The surface our binder covers is a mostly hydrophobic patch, formed by two helices and a loop, with acidic side chains at its rim. It belongs to an OmpR family response regulator from Acidiphilium, part of a two-component signaling system.

Here is the target: MALTTKTQILIVEDDPDVGRFLVTALSEAGHDVSWASSGKDGMADALGGSHGLIILDRQLGDDIDGVDILKAVRATGRTVPALFLSGQGELSDWVQGLQAGGDDYLIKPFSFAELLTRIDALLQPHAETAPAGASSGI

And here is the starting design, a 71-residue minibinder: SSKWGRALARLLRYEYSMTPEQLEELRRIVRSAEEYGLSDEEVERRLDALLNGVPIEVYMAFRQFVREMKQ

The predicted pose of the binder on its target:
Amino acid sequence: MALTTKTQILIVEDDPDVGRFLVTALSEAGHDVSWASSGKDGMADALGGSHGLIILDRQLGDDIDGVDILKAVRATGRTVPALFLSGQGELSDWVQGLQAGGDDYLIKPFSFAELLTRIDALLQPHAETAPAGASSGI
Amino acid sequence: SSKWGRALARLLRYEYSMTPEQLEELRRIVRSAEEYGLSDEEVERRLDALLNGVPIEVYMAFRQFVREMKQ
């Protein structure tokens, strides 16, 4: 069924062990995954691609915040959802703005099952992108 | 014998990331594999079902061990 084009997930993660794990594990779970190992490469890939989900670590080693990547993508008019991997001390009012825009976050430490659940929720077509009040809770 | 015993030893380095109930179940799965001669695929499936719900660093260690075992 190539008609439902596999949704491409971009992962921006500078830790090579985490990045390799996520590519492998999410691919085995049936997702089409690409990985950028720096904020710079993640910015280029996010702007140059047509991904259906972008997973962004907040702490990237090259001084690019994952939030800046999403802002750049939004500035081009794209509405691709983002899932942030965040430390406990990184929560702020900007997080609530993300959820109102159809994005989400996971607070470290989290489980792979939690990651999969959030990915699946963000990849749901149409009903989750409508501005209906029922979807505003996330 | 001992590939899953080595897996257990490796995963126990993360014991503080798991509840006592998860640790007991982990040990139980490994013991059952040795006692009943479960196939590697069956043991992997049982461990995967347990470990995908613990902090991801533990699950990462498990998946890396499985990859190494298959080579």
């Amino acid at each position: 069924m190539a008609l439902t084009t596999k949704t491409q997930i971009l992962i921006v993660e500078d830790d090579p062990d985490v990045g390799r794990f996520l590519v492998t594990a999410l691919s085995e779970a049936g997702h089409d995954v690409s990985w950028a190992s720096s904020g710079k490469d993640g910015m280029a890939d996010a702007l140059g691609g047509s991904h259906g989900l972008i997973i962004l670590d907040r702490q990237l080693g090259d001084d690019i915040d994952g939030v800046d990547i999403l802002k750049a993508v939004r500035a081009t008019g794209r509405t691709v959802p983002a899932l942030f991997l965040s430390g406990q001390g990184e929560l702020s009012d900007w997080v609530q703005g993300l959820q109102a825009g159809g994005d989400d976050y996971l607070i470290k430490p989290f489980s792979f099952a939690e990651l999969l659940t959030r990915i699946d929720a963000l990849l749901q077509p149409h009903a989750e992108t409508a501005p209906a009040g029922a979807s505003s809770g996330i | 014998s001992s590939k899953w015993g080595r897996a257990l030893a490796r995963l126990l380095r993360y014991e503080y990331s798991m509840t006592p109930e998860q640790l007991e179940e982990l040990r139980r799965i490994v013991r059952s594999a040795e006692e009943y001669g479960l196939s590697d695929e069956e043991v992997e499936r049982r461990l995967d079902a347990l470990l995908n719900g613990v902090p991801i660093e533990v699950y990462m260690a498990f998946r890396q061990f499985v990859r190494e075992m298959k080579q």

On the target, one helix supplies D17, V18, F21 and E28, the loop runs through P109, F110 and S111, and the other helix carries F112 and A113. Every structure and every effect on binding here is computed rather than measured, reflecting how a prediction rates the interface. We compare each mutant with the template, meaning the best design so far.

We begin with M60E, in the binder's fourth helix, and the calculation disfavors it. An acid replaces a hydrophobic side chain, but neither version is placed reliably on the target, so contacts cannot tell us why.

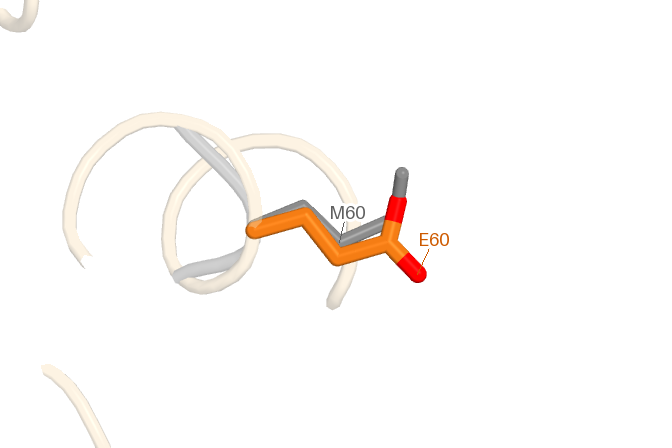
M60E with the old binder overlaid on the new pose, the old side chain gray and the new one orange; target residues, blue in these close-ups, are too distant to appear. Throughout, dashed lines are the polar contacts of just the one model drawn; the text goes by what most predictions agree on, which may be fewer bonds.

M60Y, at the same position, is also disfavored. Tyrosine offers a broad ring in place of a flexible chain, yet the binder's placement remains too uncertain to interpret.

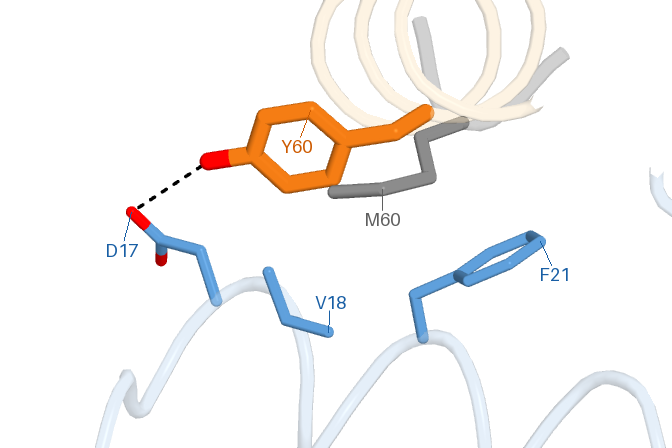
M60Y beside target residues D17, V18 and F21.

A turn earlier in that helix comes I56H, which the calculation disfavors. With a polar ring replacing isoleucine, there is still no dependable pose, and the starting design remains our template.

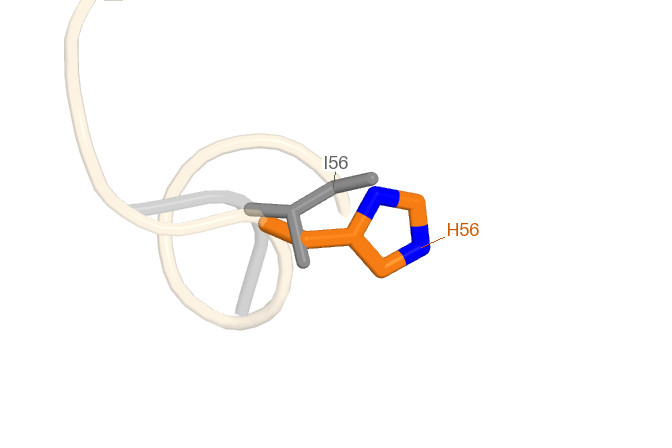
I56H with the old binder overlaid on the new pose and no target residue near enough to draw.

Next is N52I, in the binder's third helix, and it is strongly favored. A well-defined complex appears, in which I52 rests against target F112 and A113 and its backbone hydrogen bonds to theirs. Asparagine has the same backbone groups, so I infer that the hydrophobic side chain suits this surface and helps those bonds form. This mutant becomes the template.

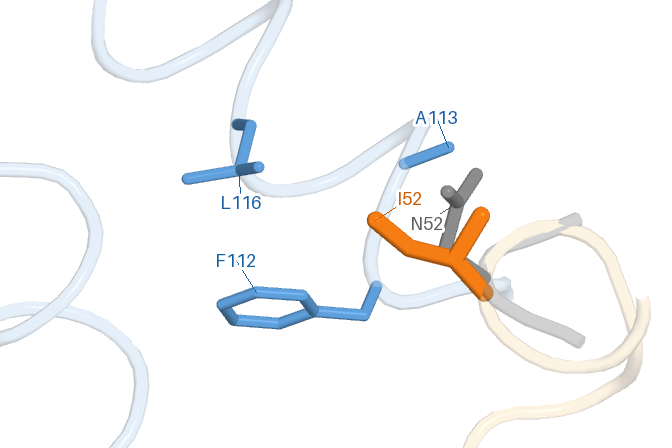
N52I with target residues F112, A113 and L116.

The pair I56Q and R67W, both in the fourth helix, is strongly disfavored. In the template, I56 lies against target F21, F110, S111 and F112, with a main-chain hydrogen bond to F110, while R67 has no lasting contact. The mutant loses its defined pose. A polar amide among phenylalanines is a plausible cause, though the tryptophan may contribute.

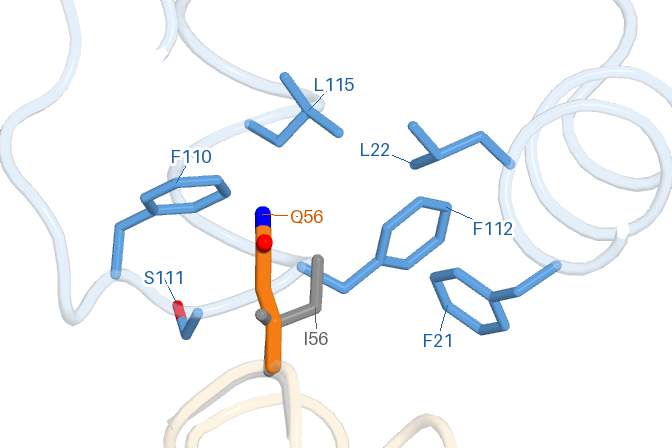
I56Q overlaid on the earlier pose, near target F21, L22, F110 and F112.

Combining I52L with I56F gives another heavily disfavored mutant. Both isoleucines touched target F112 and made backbone hydrogen bonds, and now the binder has no reliable placement. The replacements are hydrophobic too, which suggests that shape matters at one or both positions.

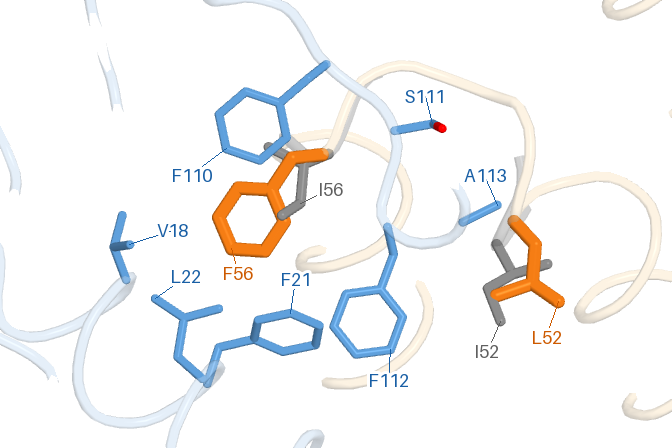
I52L and I56F among target residues including F21, F110, F112 and A113.

In the binder loop between those positions, V54M is disfavored. Valine only grazes target F110, S111 and F112, and the longer methionine does likewise, so the contacts leave this result unexplained.

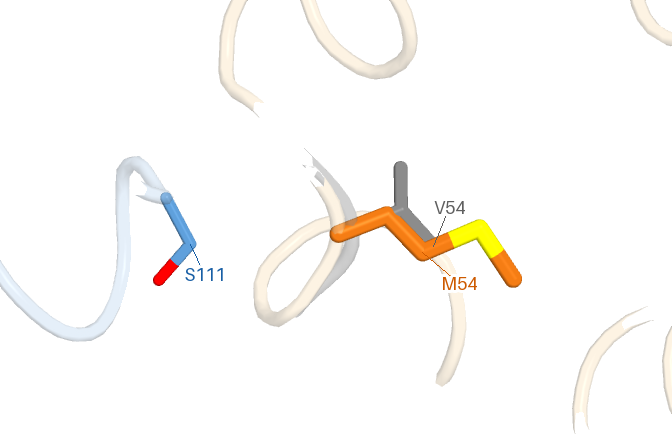
V54M next to target S111.

Now take I56M, which the calculation favors. Methionine keeps the contacts with target F21, F110, S111 and F112, preserves the backbone bond to F110, and also reaches L22. Its longer, flexible chain probably fits this hydrophobic pocket more fully. M56 joins I52 in the template.

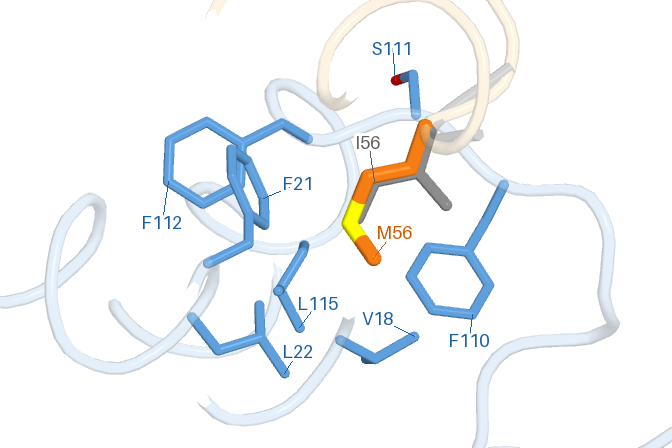
I56M surrounded by target residues including F21, L22, F110 and F112.

I52N together with M56V is strongly disfavored. The template's hold on target A113 and the pocket around F21 gives way to an uncertain pose. Asparagine accompanied that same uncertainty at the start, but the shorter valine could also be responsible.

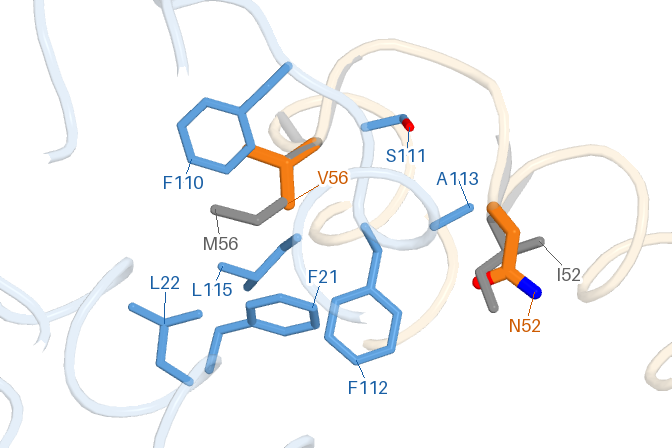
I52N and M56V near target F21, L22, F110, F112 and A113.

At the end of the binder's third helix, G53H is disfavored. Glycine only brushes target S111 and A113, whereas histidine hydrogen bonds to E28 and leans on F112, with the binder in a different pose. The new contacts apparently do not make up for the rearrangement.

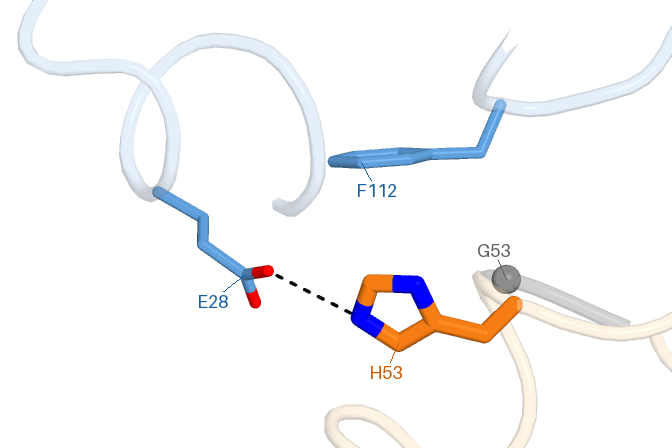
G53H with target E28 and F112, the old binder overlaid on the new pose.

G53H paired with R63H, in the fourth helix, is favored by the calculation. Here H53 merely skims target S111 and A113, as glycine did. H63 keeps arginine's contact with target F21 but gives up its salt bridge to E28. Since G53H alone is disfavored, R63H evidently helps in this setting, although the contacts do not show how. Both substitutions enter the template.

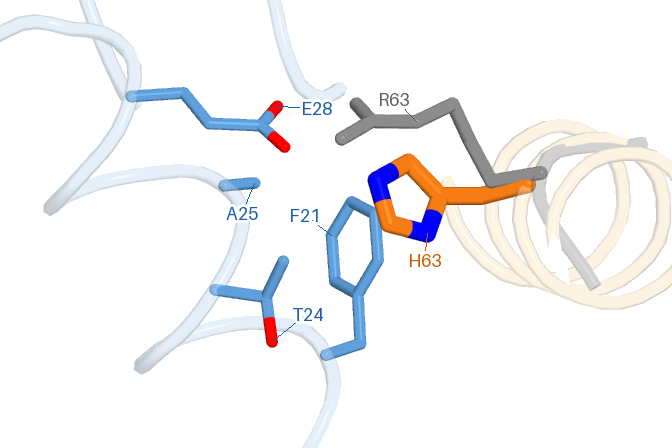
R63H facing target F21, T24, A25 and E28.

Then comes M56Y, and the calculation strongly disfavors it. Methionine nestles among target F21, L22, F110 and F112, while the tyrosine mutant finds no dependable position. A rigid ring with a polar tip is probably more than the pocket can accommodate.

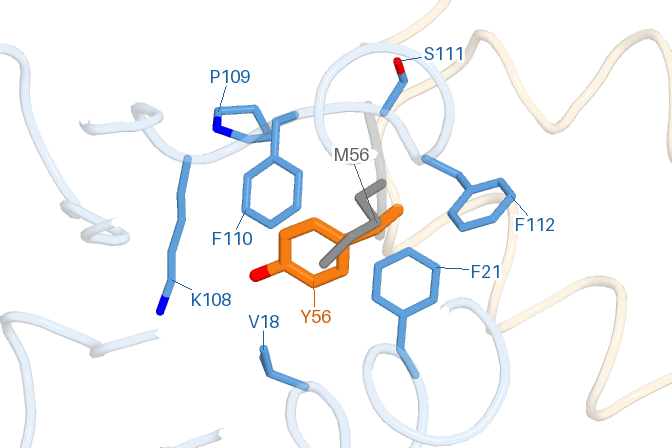
M56Y with target V18, F21 and the stretch from K108 to F112.

The double mutant M56L and M60Q is disfavored by a wide margin. In the template, M56 fills the pocket and M60 covers target D17, V18 and F21; afterward the pose is unresolved. Glutamine may be too polar for V18 and F21, but this mutant cannot separate the two substitutions.

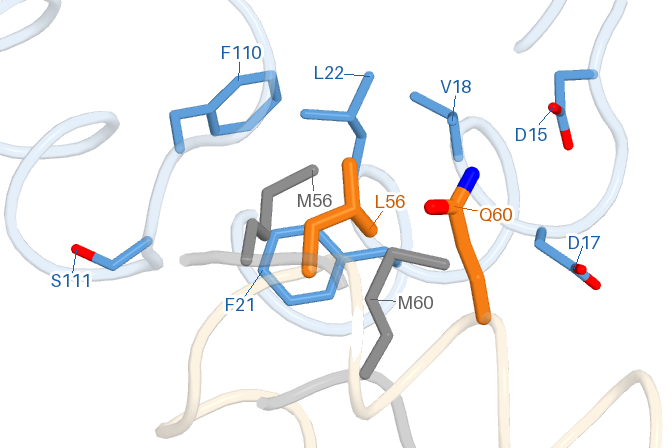
M56L and M60Q near target D17, V18, F21, L22 and F110.

M56F on its own is strongly disfavored. Methionine's pocket contacts again give way to an unreliable pose. Phenylalanine lacks tyrosine's hydroxyl, so the bulky ring itself looks like the problem.

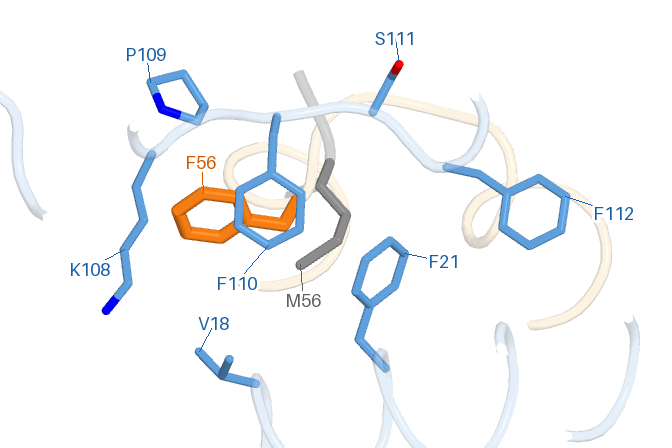
M56F beside target V18, F21 and residues K108 through F112.

With I52T and M56H, the result is sharply disfavored. The old side chains offered nonpolar surfaces to target F112 and its neighbors, and the mutant no longer docks convincingly. Both replacements add polarity, and histidine also brings a ring to the pocket; either change could be costly.

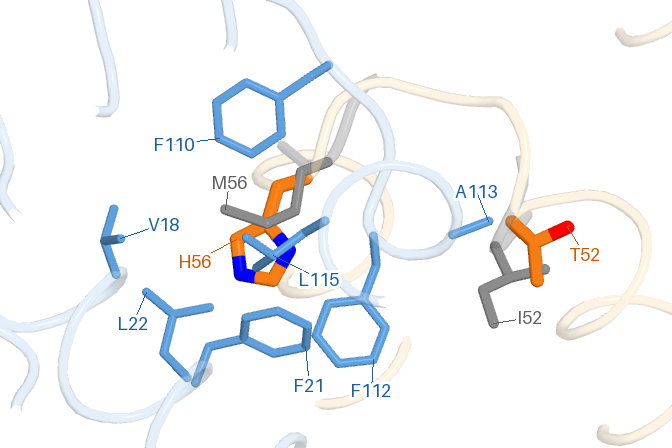
I52T and M56H overlaid on the earlier pose, near target F21, F110, F112 and A113.

Farther along the fourth helix, Y59R plus M60F is strongly disfavored. Y59 spans target F21 and F112, and M60 meets D17, V18 and F21, but the mutant has no settled placement. We may be seeing the loss of aromatic packing at 59, crowding at 60, or both.

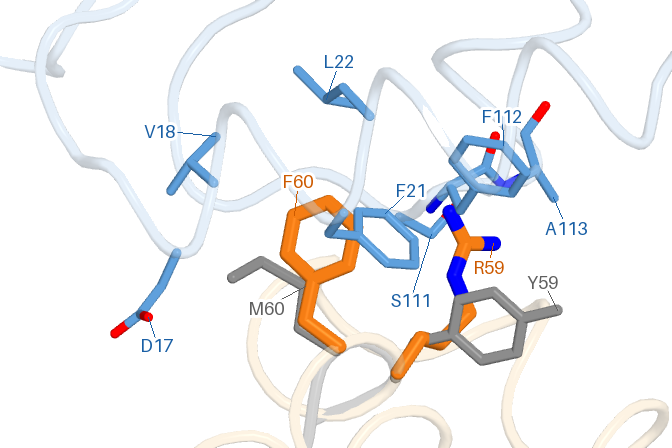
Y59R and M60F overlaid on the earlier pose, near target D17, V18, F21 and F112.

Back in the third helix, I52M is neither favored nor disfavored. Isoleucine's backbone bonds to target A113 in this template, and methionine's bonds to F112 as well. However, its packing against F112 disappears, as does the contact between binder P55 and target P109. The gains and losses seem to cancel, and I52 stays.

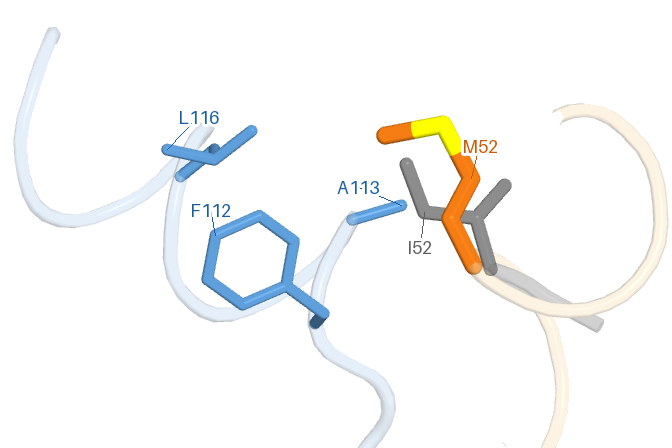
I52M with target F112, A113 and L116.

The single substitution M56V is strongly disfavored. Valine retains target F21, F110 and F112, including the backbone bond to F110, but falls short of L22. Elsewhere, binder R67 comes close to target R20, bringing positive charges together. An underfilled pocket and that repulsion may both contribute.

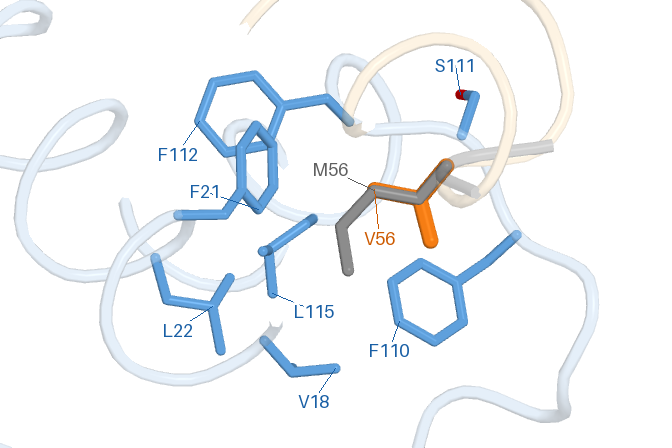
M56V among target residues including F21, L22, F110 and F112.

M56L combined with H63R is favored, and both are kept. Leucine touches target F21, F110 and F112 and holds the backbone bond, though it loses L22, so that contact appears dispensable. R63 stays against target F21 and restores the salt bridge to E28. Notice that this design differs from the disfavored G53H single mutant only by leucine at 56. With H53 and R63 present, then, the calculation prefers leucine to methionine, perhaps because it offers similar volume with less flexibility.

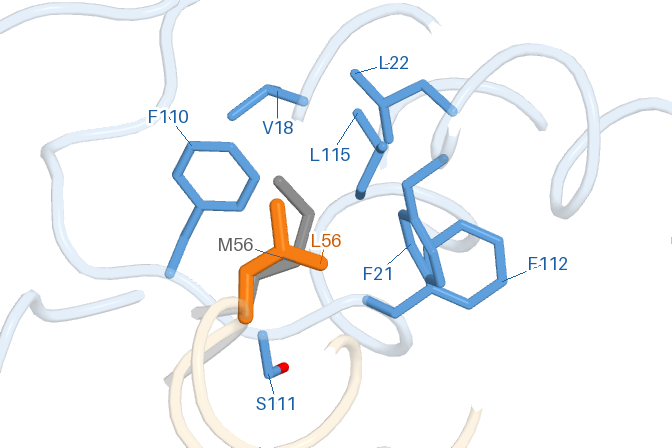
M56L among target residues including V18, F21, F110 and F112.

That mutant is the best overall. It differs from the start by N52I, G53H and I56L, is strongly favored over it, and has a confidently predicted interface.

Its sequence is: SSKWGRALARLLRYEYSMTPEQLEELRRIVRSAEEYGLSDEEVERRLDALLIHVPLEVYMAFRQFVREMKQ

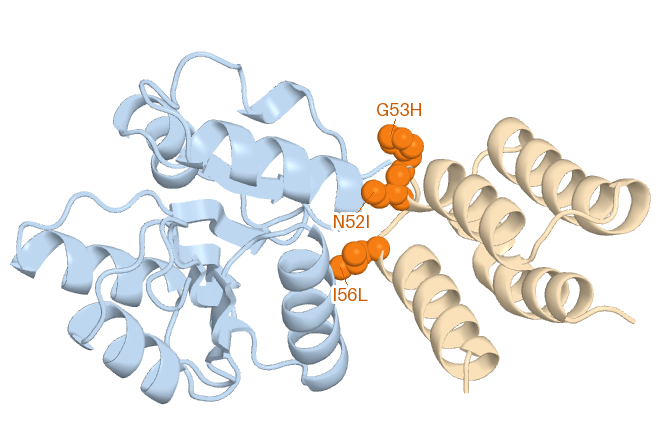
The whole final complex, with the target pale blue, the binder pale orange and side chains that differ from the start as orange spheres.

So what does this target want? The predictions favor a hydrophobic face secured by backbone hydrogen bonds, from binder position 52 to target F112 and A113, and from position 56 to target F110. At 52 they favor isoleucine or methionine. At 56 they favor leucine or methionine, tolerate isoleucine, and disfavor both the smaller valine and aromatic rings.

Around that core, the favored designs keep binder Y59 against target F21 and F112, and binder M60 over target V18 and F21, although neither is varied alone in a well-defined complex. Position 63 meets target F21 as histidine or arginine, with arginine adding a salt bridge to E28, and the preference appears to depend on the residues at 53 and 56. For predicted binding, avoid polar side chains in the hydrophobic core, and judge each substitution together with its neighbors.